Mutating a nanobody against a PqqD family protein

The target is a PqqD family protein from a Leptospiraceae bacterium, possibly a single domain of the full protein. The binder is a 122-residue nanobody, numbered sequentially along its chain rather than by an antibody scheme.

Target sequence: MNQVMQNKAITPETIFKAGQDVSWREVDGQVVCMHLDNGEYFTLNGAAGVVWRSVLDGKNIHETAEQLKETYGIEAERAATDAQNFVRDLLESGLIEPAA

Starting nanobody: QVQLVETGGGLVQAGGSLRLSCAASGNFYGIATMGWYRQAPGKQRELVAAITSGGIINYADSVQGRFTISRDNAKNAVYLQMNSLTPEDTAVYFCNAIVYVSRKGLITANYWGQGTQVTVSS

Predicted starting complex, target first:
């Protein structure tokens, strides 16, 4: 049951890792992620790919927002909102989880 | 999570017709593509027909002119009308959907139904 994951205290300092049994590869500049247990797969384009790589490098949400700001030249508030939204989307898809 | 539920399979005599239905439910921001694939015993899964949200349709050559795909965006559903069926159409038919799981369409996910058996007797 994933309600506990949805209710965990996620902060700008939270660090994530790839979800259980998630495999991923880069194909033609896109990130493709797959749940190995059921074959569901996801394609991450543009900023979503940047967020994925930042998170997998061990960066927290705040650092990931800085990466978006640097990469796209956007305002800090917009970058923070985008990073939070993409991280939420990745969490809800089971592609990442908080690191232990 | 997104679930795809197929209905409408069954046994039919050659020359007959069947209509397959598939509905998507769960958390998503929209559906980019829905379609049907089939897998006969001992064969690889193959595309039968697909339709985009904008109405672009692709059919496999083997079903062109006999099968018609349509979708109902309000119900998140796709349909396959199968006419002039032959025993070579016997297979498990799987619904497929590519859905948006982010608001800006930058993350898509690919989902499959469990399949529905279509058997065409001679």
């Amino acid at each position: 049951m994933n309600q506990v994951m949805q209710n965990k205290a996620i902060t700008p300092e939270t660090i994530f890792k790839a979800g259980q049994d998630v495999s991923w590869r880069e194909v033609d500049g896109q990130v493709v992620c797959m749940h190995l247990d059921n074959g569901e797969y996801f394609t991450l384009n543009g900023a979503a790919g940047v967020v994925w790589r930042s998170v997998l490098d061990g960066k927290n949400i705040h650092e990931t927002a800085e990466q978006l700001k640097e990469t796209y030249g956007i305002e800090a508030e917009r970058a923070a909102t985008d990073a939070q939204n993409f991280v939420r989307d990745l969490l809800e898809s089971g592609l990442i989880e908080p690191a232990a | 999570q997104v679930q795809l539920v197929e209905t409408g399979g069954g046994l039919v005599q050659a020359g007959g017709s069947l209509r397959l239905s598939c509905a998507a439910s769960g958390n998503f921001y929209g559906i980019a593509t829905m379609g049907w694939y089939r897998q006969a015993p001992g064969k690889q899964r193959e595309l039968v027909a697909a339709i985009t949200s904008g109405g672009i349709i692709n059919y496999a050559d083997s079903v062109q002119g006999r099968f018609t795909i349509s979708r109902d965006n309000a119900k998140n559903a796709v349909y396959l009308q199968m006419n002039s069926l032959t025993p070579e159409d016997t297979a498990v038919y799987f619904c497929n959907a590519i859905v948006y799981v982010s608001r800006k369409g930058l993350i898509t996910a690919n989902y499959w139904g469990q399949g529905t058996q279509v058997t065409v007797s001679s």

The site combines a stretch of target strand, G39 to N45, with helical residues including A47, A48, R78, F86, D89, L90 and S93. The nanobody meets it mainly through CDR3, whose L106, T108 and N110 form backbone hydrogen bonds with the target's N45, T43 and Y41, respectively.

All structures and binding outcomes here are computed predictions, not laboratory measurements. Each step mutates the best design so far, called the incumbent, and is compared with it. Mutations are always in the nanobody, and in CDR3 unless noted.

1. How would you describe the impact of N110->Y on binding? Result: Negative, the prediction says. N110 pairs its backbone with the target's Y41 and rests against that residue. With tyrosine there, the complex cannot be modelled reliably, so no new contacts are available to explain the loss. The starting design remains the incumbent.

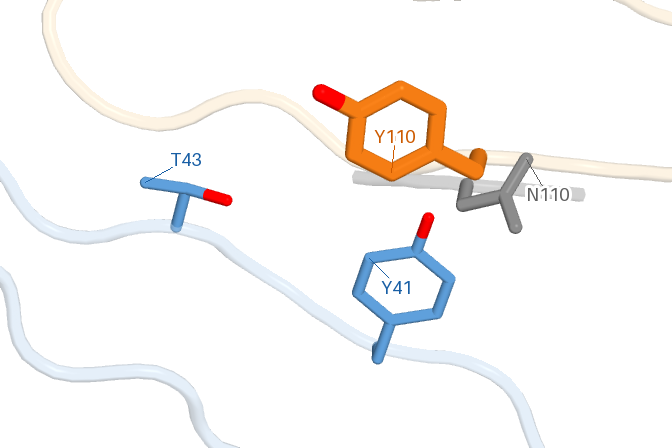
N110->Y beside the target's Y41 and T43, with the old side chain gray, the new one orange and target residues blue. Only one of the repeated predictions is pictured each time, with dashes for its possible hydrogen bonds; some don't hold up in repeat predictions, and the text doesn't count them.

2. How would you characterise the impact of Y29->F, in CDR1, on the bound state? Result: The bound state is predicted to be destabilised. Y29 only grazes the target's R88 and D89, yet removing its hydroxyl leaves the nanobody's placement uncertain. The hydroxyl may suit these charged neighbours, but such light contact explains little. Y29 stays.

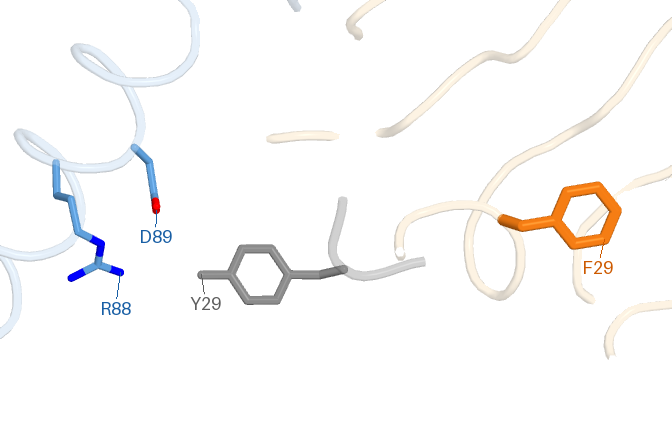
Y29->F laid onto the earlier design's pose, near the target's R88 and D89.

3. Good or bad for binding: L106->V? Result: Predicted to be bad. Besides its backbone bond, L106 lies against the target's N45 and F86. The variant yields no dependable binding mode. Valine is shorter and branches right next to the backbone, which may fit this spot poorly. Leucine is kept.

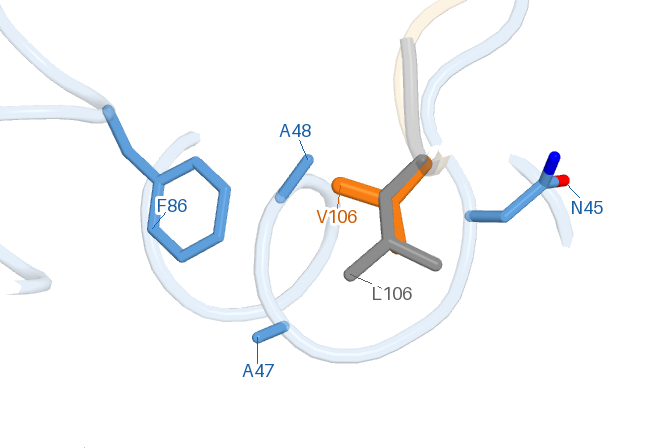
L106->V with the target's N45, A47, A48 and F86.

4. How would you describe the impact of S102->G + L106->Y + Y111->W on binding? Result: Negative, as modelled. In the incumbent, S102 brushes the target's D89, L106 meets N45 and F86, and Y111 leans on E40. The variant has no trustworthy placement. Added flexibility at 102 or bulk at 106 and 111 could be responsible, and all the mutations are dropped.

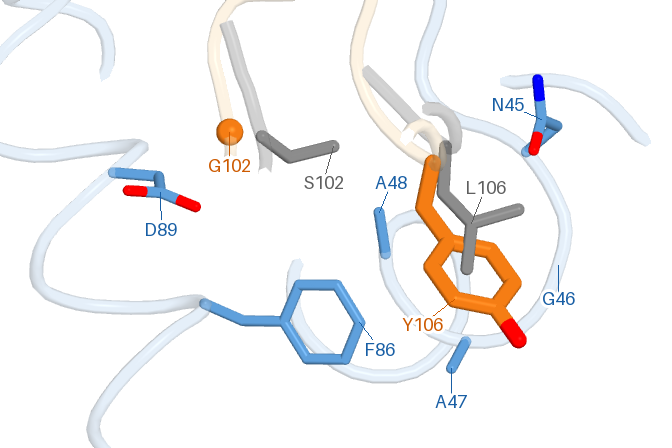
L106->Y and S102->G with the target's N45, G46, A47, A48, F86 and D89.

5. How would you characterise the impact of L106->D on the bound state? Result: The modelled bound state is stabilised. Aspartate keeps leucine's backbone bond to the target's N45 and its contact with N45 and F86, and adds a hydrogen bond to the backbone of A47. Short polar side chains are good at accepting bonds from backbone NH groups near the start of a helix, a plausible source of the gain. This design becomes the incumbent.

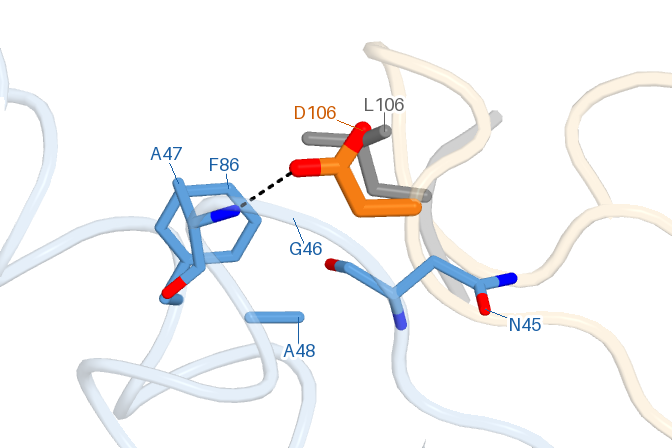
L106->D with the target's N45, G46, A47, A48 and F86.

6. Good or bad for binding: N110->P? Result: Bad, by the prediction. In this incumbent, N110 hydrogen-bonds to the target's Y41 through both backbone and side chain. Proline still touches Y41 but loses that bonding, as might be expected of a residue with no backbone NH or polar side chain. Elsewhere, the nanobody's K104 reaches the target's F86 and its Y111 bonds to E40, apparently without compensating. N110 stays.

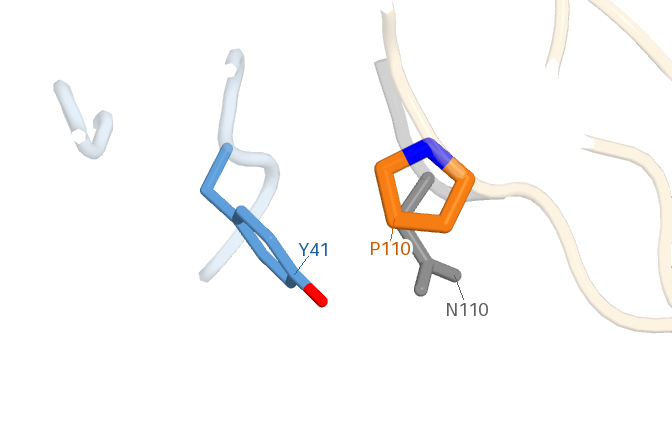
N110->P next to the target's Y41.

7. How would you describe the impact of A109->G on binding? Result: Negligible, in the prediction. The alanine methyl sits against the target's F42, whereas glycine only skims Y41 and F42. The nanobody's Y111 gains contact with F42, which may make up for the missing methyl. With no clear gain, the incumbent keeps alanine.

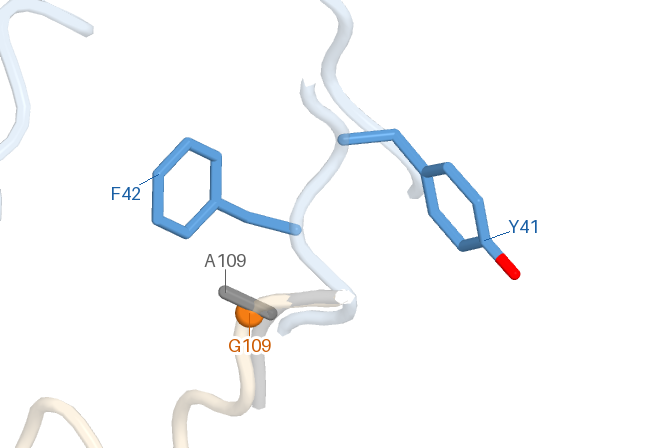
A109->G with the target's Y41 and F42.

8. How would you characterise the impact of D106->I on the bound state? Result: The bound state is predicted to be strongly destabilised. D106 bonds to the backbones of the target's N45 and A47 and touches F86, while the isoleucine variant cannot be placed with confidence. Isoleucine has no polar group to offer A47 and, like valine in step 3, branches beside the backbone. Both features probably count against it, and D106 stays.

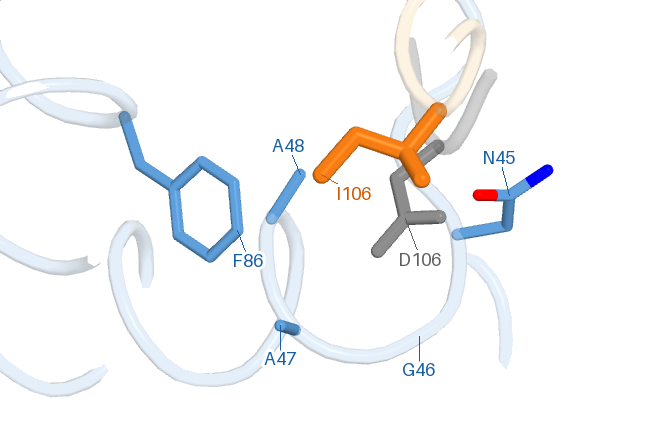
D106->I with the target's N45, G46, A47, A48 and F86.

9. Good or bad for binding: V101->N? Result: Bad, as computed. Valine sits against the target's F42, and asparagine gives that up for a hydrogen bond to S93. Covering an aromatic ring seems to be worth more here than an extra polar link. The mutation is discarded.

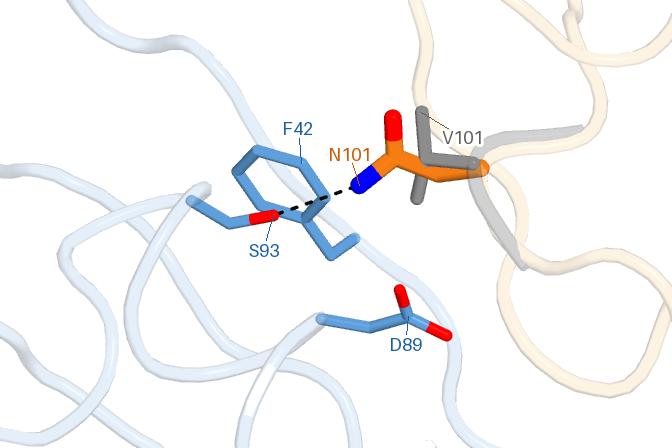
V101->N with the target's F42, D89 and S93.

10. How would you describe the impact of V101->L + R103->E + Y111->L on binding? Result: Positive, according to the prediction. L101 keeps valine's contact with the target's F42, and L111 keeps tyrosine's with E40. R103 only grazed the target's D89, and E103 has no lasting partner. Elsewhere, the nanobody's I107 gains contact with F86, and its framework residue W112 gains a backbone hydrogen bond to E40. The loop may be seated more snugly, but no single mutation can take the credit. All three enter the new incumbent.

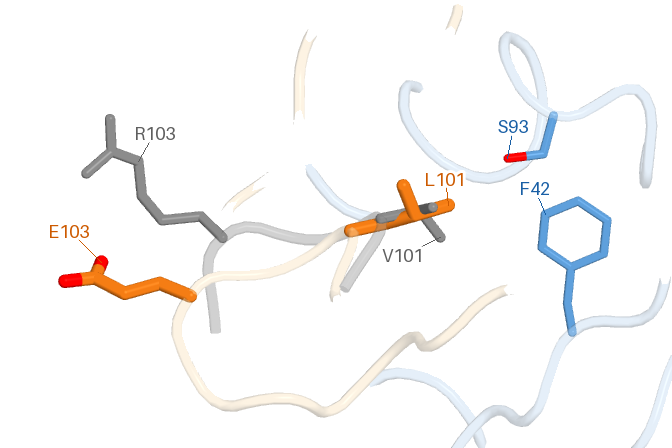
V101->L and R103->E with the target's F42 and S93.

11. How would you characterise the impact of N110->Y on the bound state of this incumbent? Result: The bound state is predicted to be stabilised. Tyrosine loses asparagine's side-chain hydrogen bond to the target's Y41 but keeps the backbone pairing and the close contact. Its ring may offer Y41 a broader surface. The same mutation was unfavourable in step 1, so the benefit appears to depend on the mutations adopted since. Y110 is carried forward.

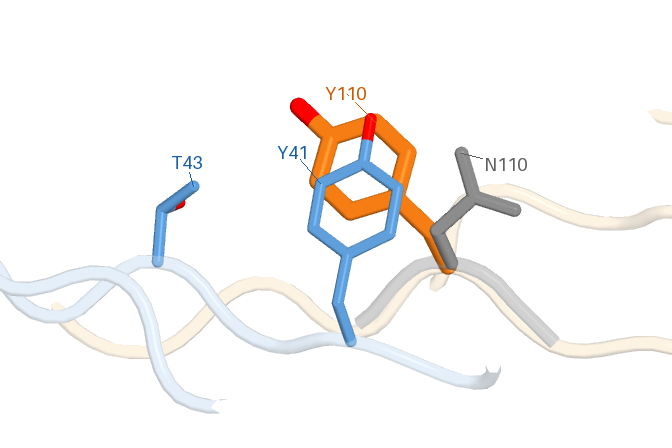
N110->Y with the target's Y41 and T43.

12. Good or bad for binding: K104->S? Result: Neither, as far as the prediction can tell. K104 lies close to the target's R78, another positive charge. Serine removes that pairing and lightly touches F86, while the nanobody's D106 regains a bond to the A47 backbone that the incumbent lacks. These apparent benefits bring no clear gain, suggesting that the repulsion costs little. K104 stays.

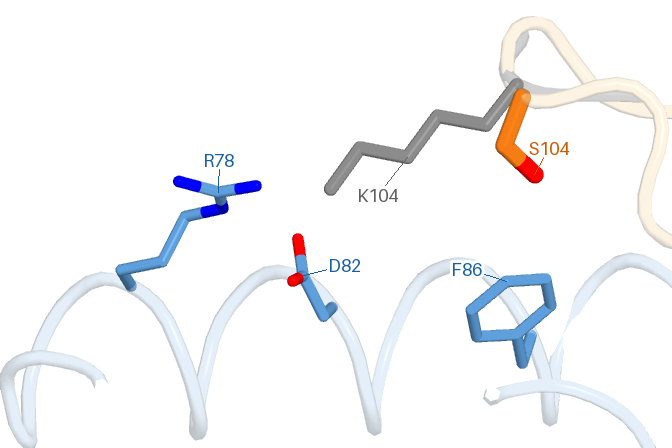
K104->S with the target's R78, D82 and F86.

13. How would you describe the impact of A109->G on binding in the present design? Result: Strongly negative, as modelled. Glycine again trades firm contact with the target's F42 for a light touch on Y41 and F42. This time the nanobody shifts, and its I107 loses contact with the target's D89. Position 111 is now a leucine that already touches F42, so the compensation suggested in step 7 may be unavailable. Alanine is retained.

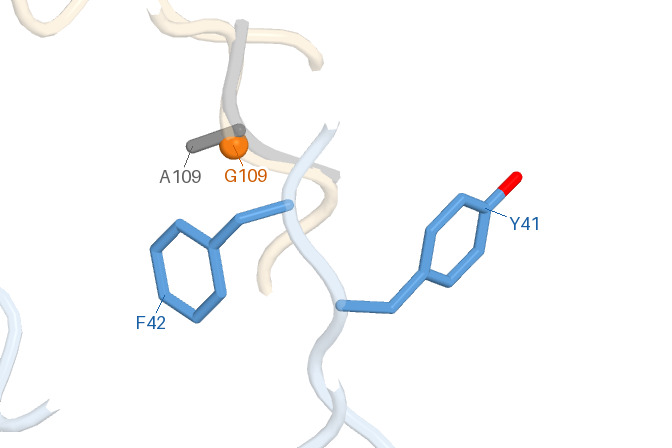
A109->G beside the target's Y41 and F42.

14. How would you characterise the impact of I107->S + A109->M + Y110->R on the bound state? Result: The computed bound state is greatly destabilised. In the incumbent, I107 nestles among the target's L44, A48, F86 and D89, A109 meets F42, and Y110 meets Y41. No reliable arrangement emerges for the variant. Serine removes nonpolar bulk, methionine may crowd F42, and arginine replaces a ring with a charge, but their effects cannot be separated. None is kept.

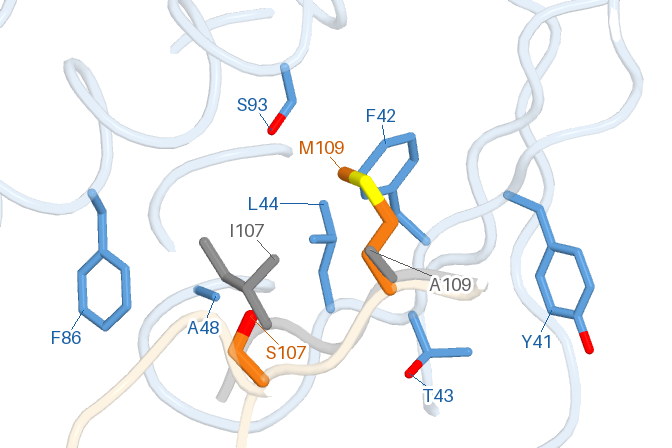
I107->S and A109->M laid onto the earlier design's pose, with the target's Y41, F42, T43, L44, A48, F86 and S93.

15. Good or bad for binding: L101->M? Result: Predicted to be very bad. Methionine touches the target's F42 just as leucine does, but the neighbours change. The nanobody's I107 gains contact with L90, while its L111 comes away from F42 and its W112 no longer rests against E40. The longer, more flexible side chain may unsettle that end of the interface. L101 stays.

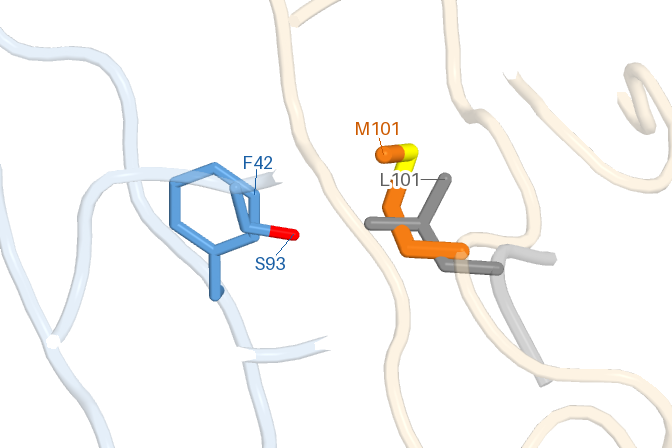
L101->M with the target's F42 and S93.

16. How would you describe the impact of D106->N on binding? Result: Negligible, the prediction suggests. Asparagine preserves the backbone pairing with the target's N45 and the contact with F86, and adds a side-chain bond to the N45 backbone. A small polar group therefore seems to matter more here than a negative charge. The incumbent keeps D106.

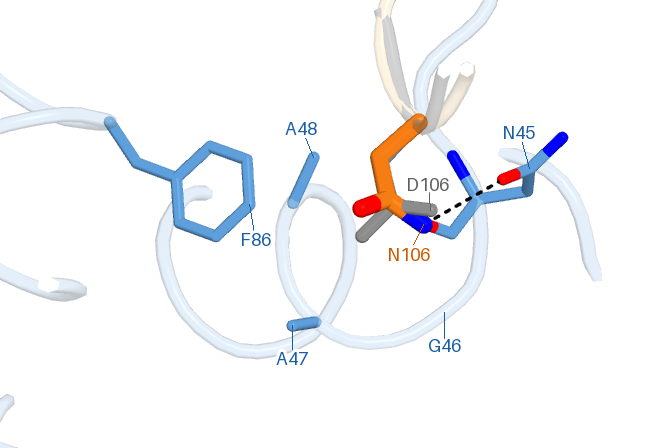
D106->N with the target's N45, G46, A47, A48 and F86.

17. How would you characterise the impact of Y110->K on the bound state? Result: The bound state is predicted to be severely destabilised. Lysine retains both the backbone bond and the contact with the target's Y41, so the contacts alone do not explain the drop. A flexible, charged chain may be a poorer partner for Y41 than a flat ring. Y110 remains.

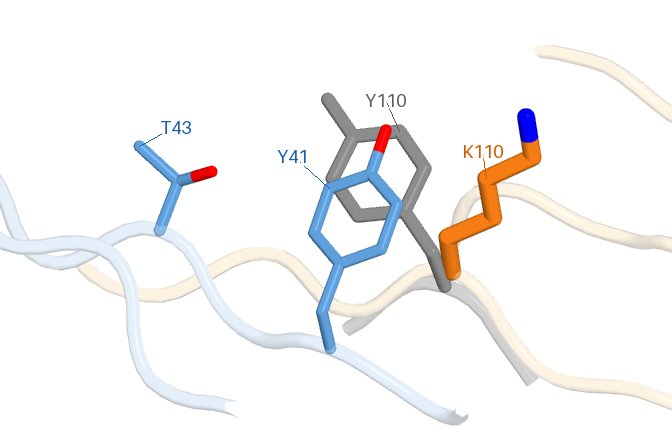
Y110->K with the target's Y41 and T43.

18. Good or bad for binding: I107->W + T108->V + A109->W? Result: Very bad, as computed. These positions hold the middle of the interface, with I107 among the target's L44, A48, F86 and D89, T108 backbone-paired to T43, and A109 against F42. The variant has no credible modelled position. The tryptophans could well be too bulky, though no mutation is tested alone. All are rejected.

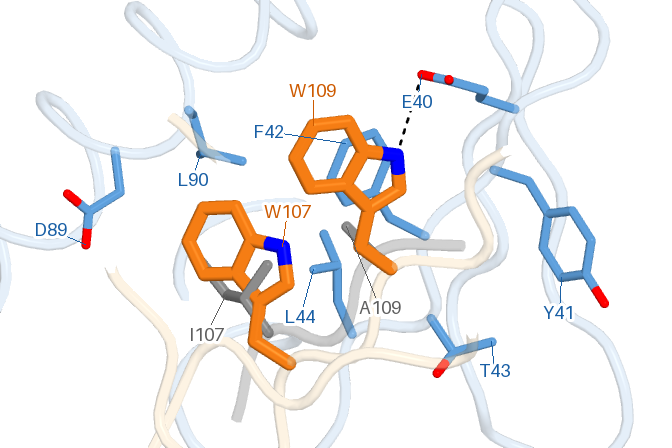
I107->W and A109->W with the target's E40, Y41, F42, T43, L44, D89 and L90.

The best design overall comes from step 11 and carries V101->L + R103->E + L106->D + N110->Y + Y111->L. It is predicted to bind far better than the starting nanobody, with moderate confidence in the modelled interface.

Final nanobody: QVQLVETGGGLVQAGGSLRLSCAASGNFYGIATMGWYRQAPGKQRELVAAITSGGIINYADSVQGRFTISRDNAKNAVYLQMNSLTPEDTAVYFCNAIVYLSEKGDITAYLWGQGTQVTVSS

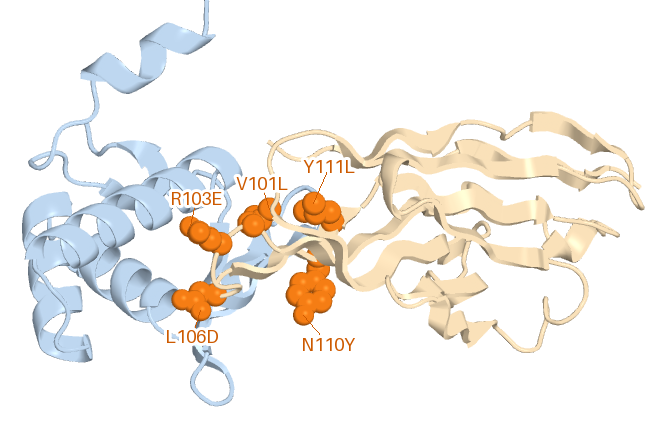
The whole final complex, with the target pale blue, the nanobody pale orange and side chains that differ from the start as orange spheres.

What does this target want from a binder? The predictions favor a chain that runs along its strand, with nanobody positions 106, 108, 110 and 112 making backbone hydrogen bonds to the target's N45, T43, Y41 and E40. They favor nonpolar cover for the target's F42, supplied here by L101, A109 and L111, and they favor keeping I107 against L44, A48, F86 and D89, although 107 is only ever mutated alongside other positions. Position 106 does best with a short polar side chain, aspartate or asparagine. Position 110 prefers tyrosine, but only once the surrounding mutations are in place, while 104 accepts lysine or serine.

The predictions argue against valine or isoleucine at 106, proline or lysine at 110, asparagine or methionine at 101, and phenylalanine at 29. They also discourage glycine at 109 in the final design, and combinations that put bulky residues there. Since N110->Y and A109->G each fare differently in different incumbents, these preferences are worth rechecking whenever the neighbours change.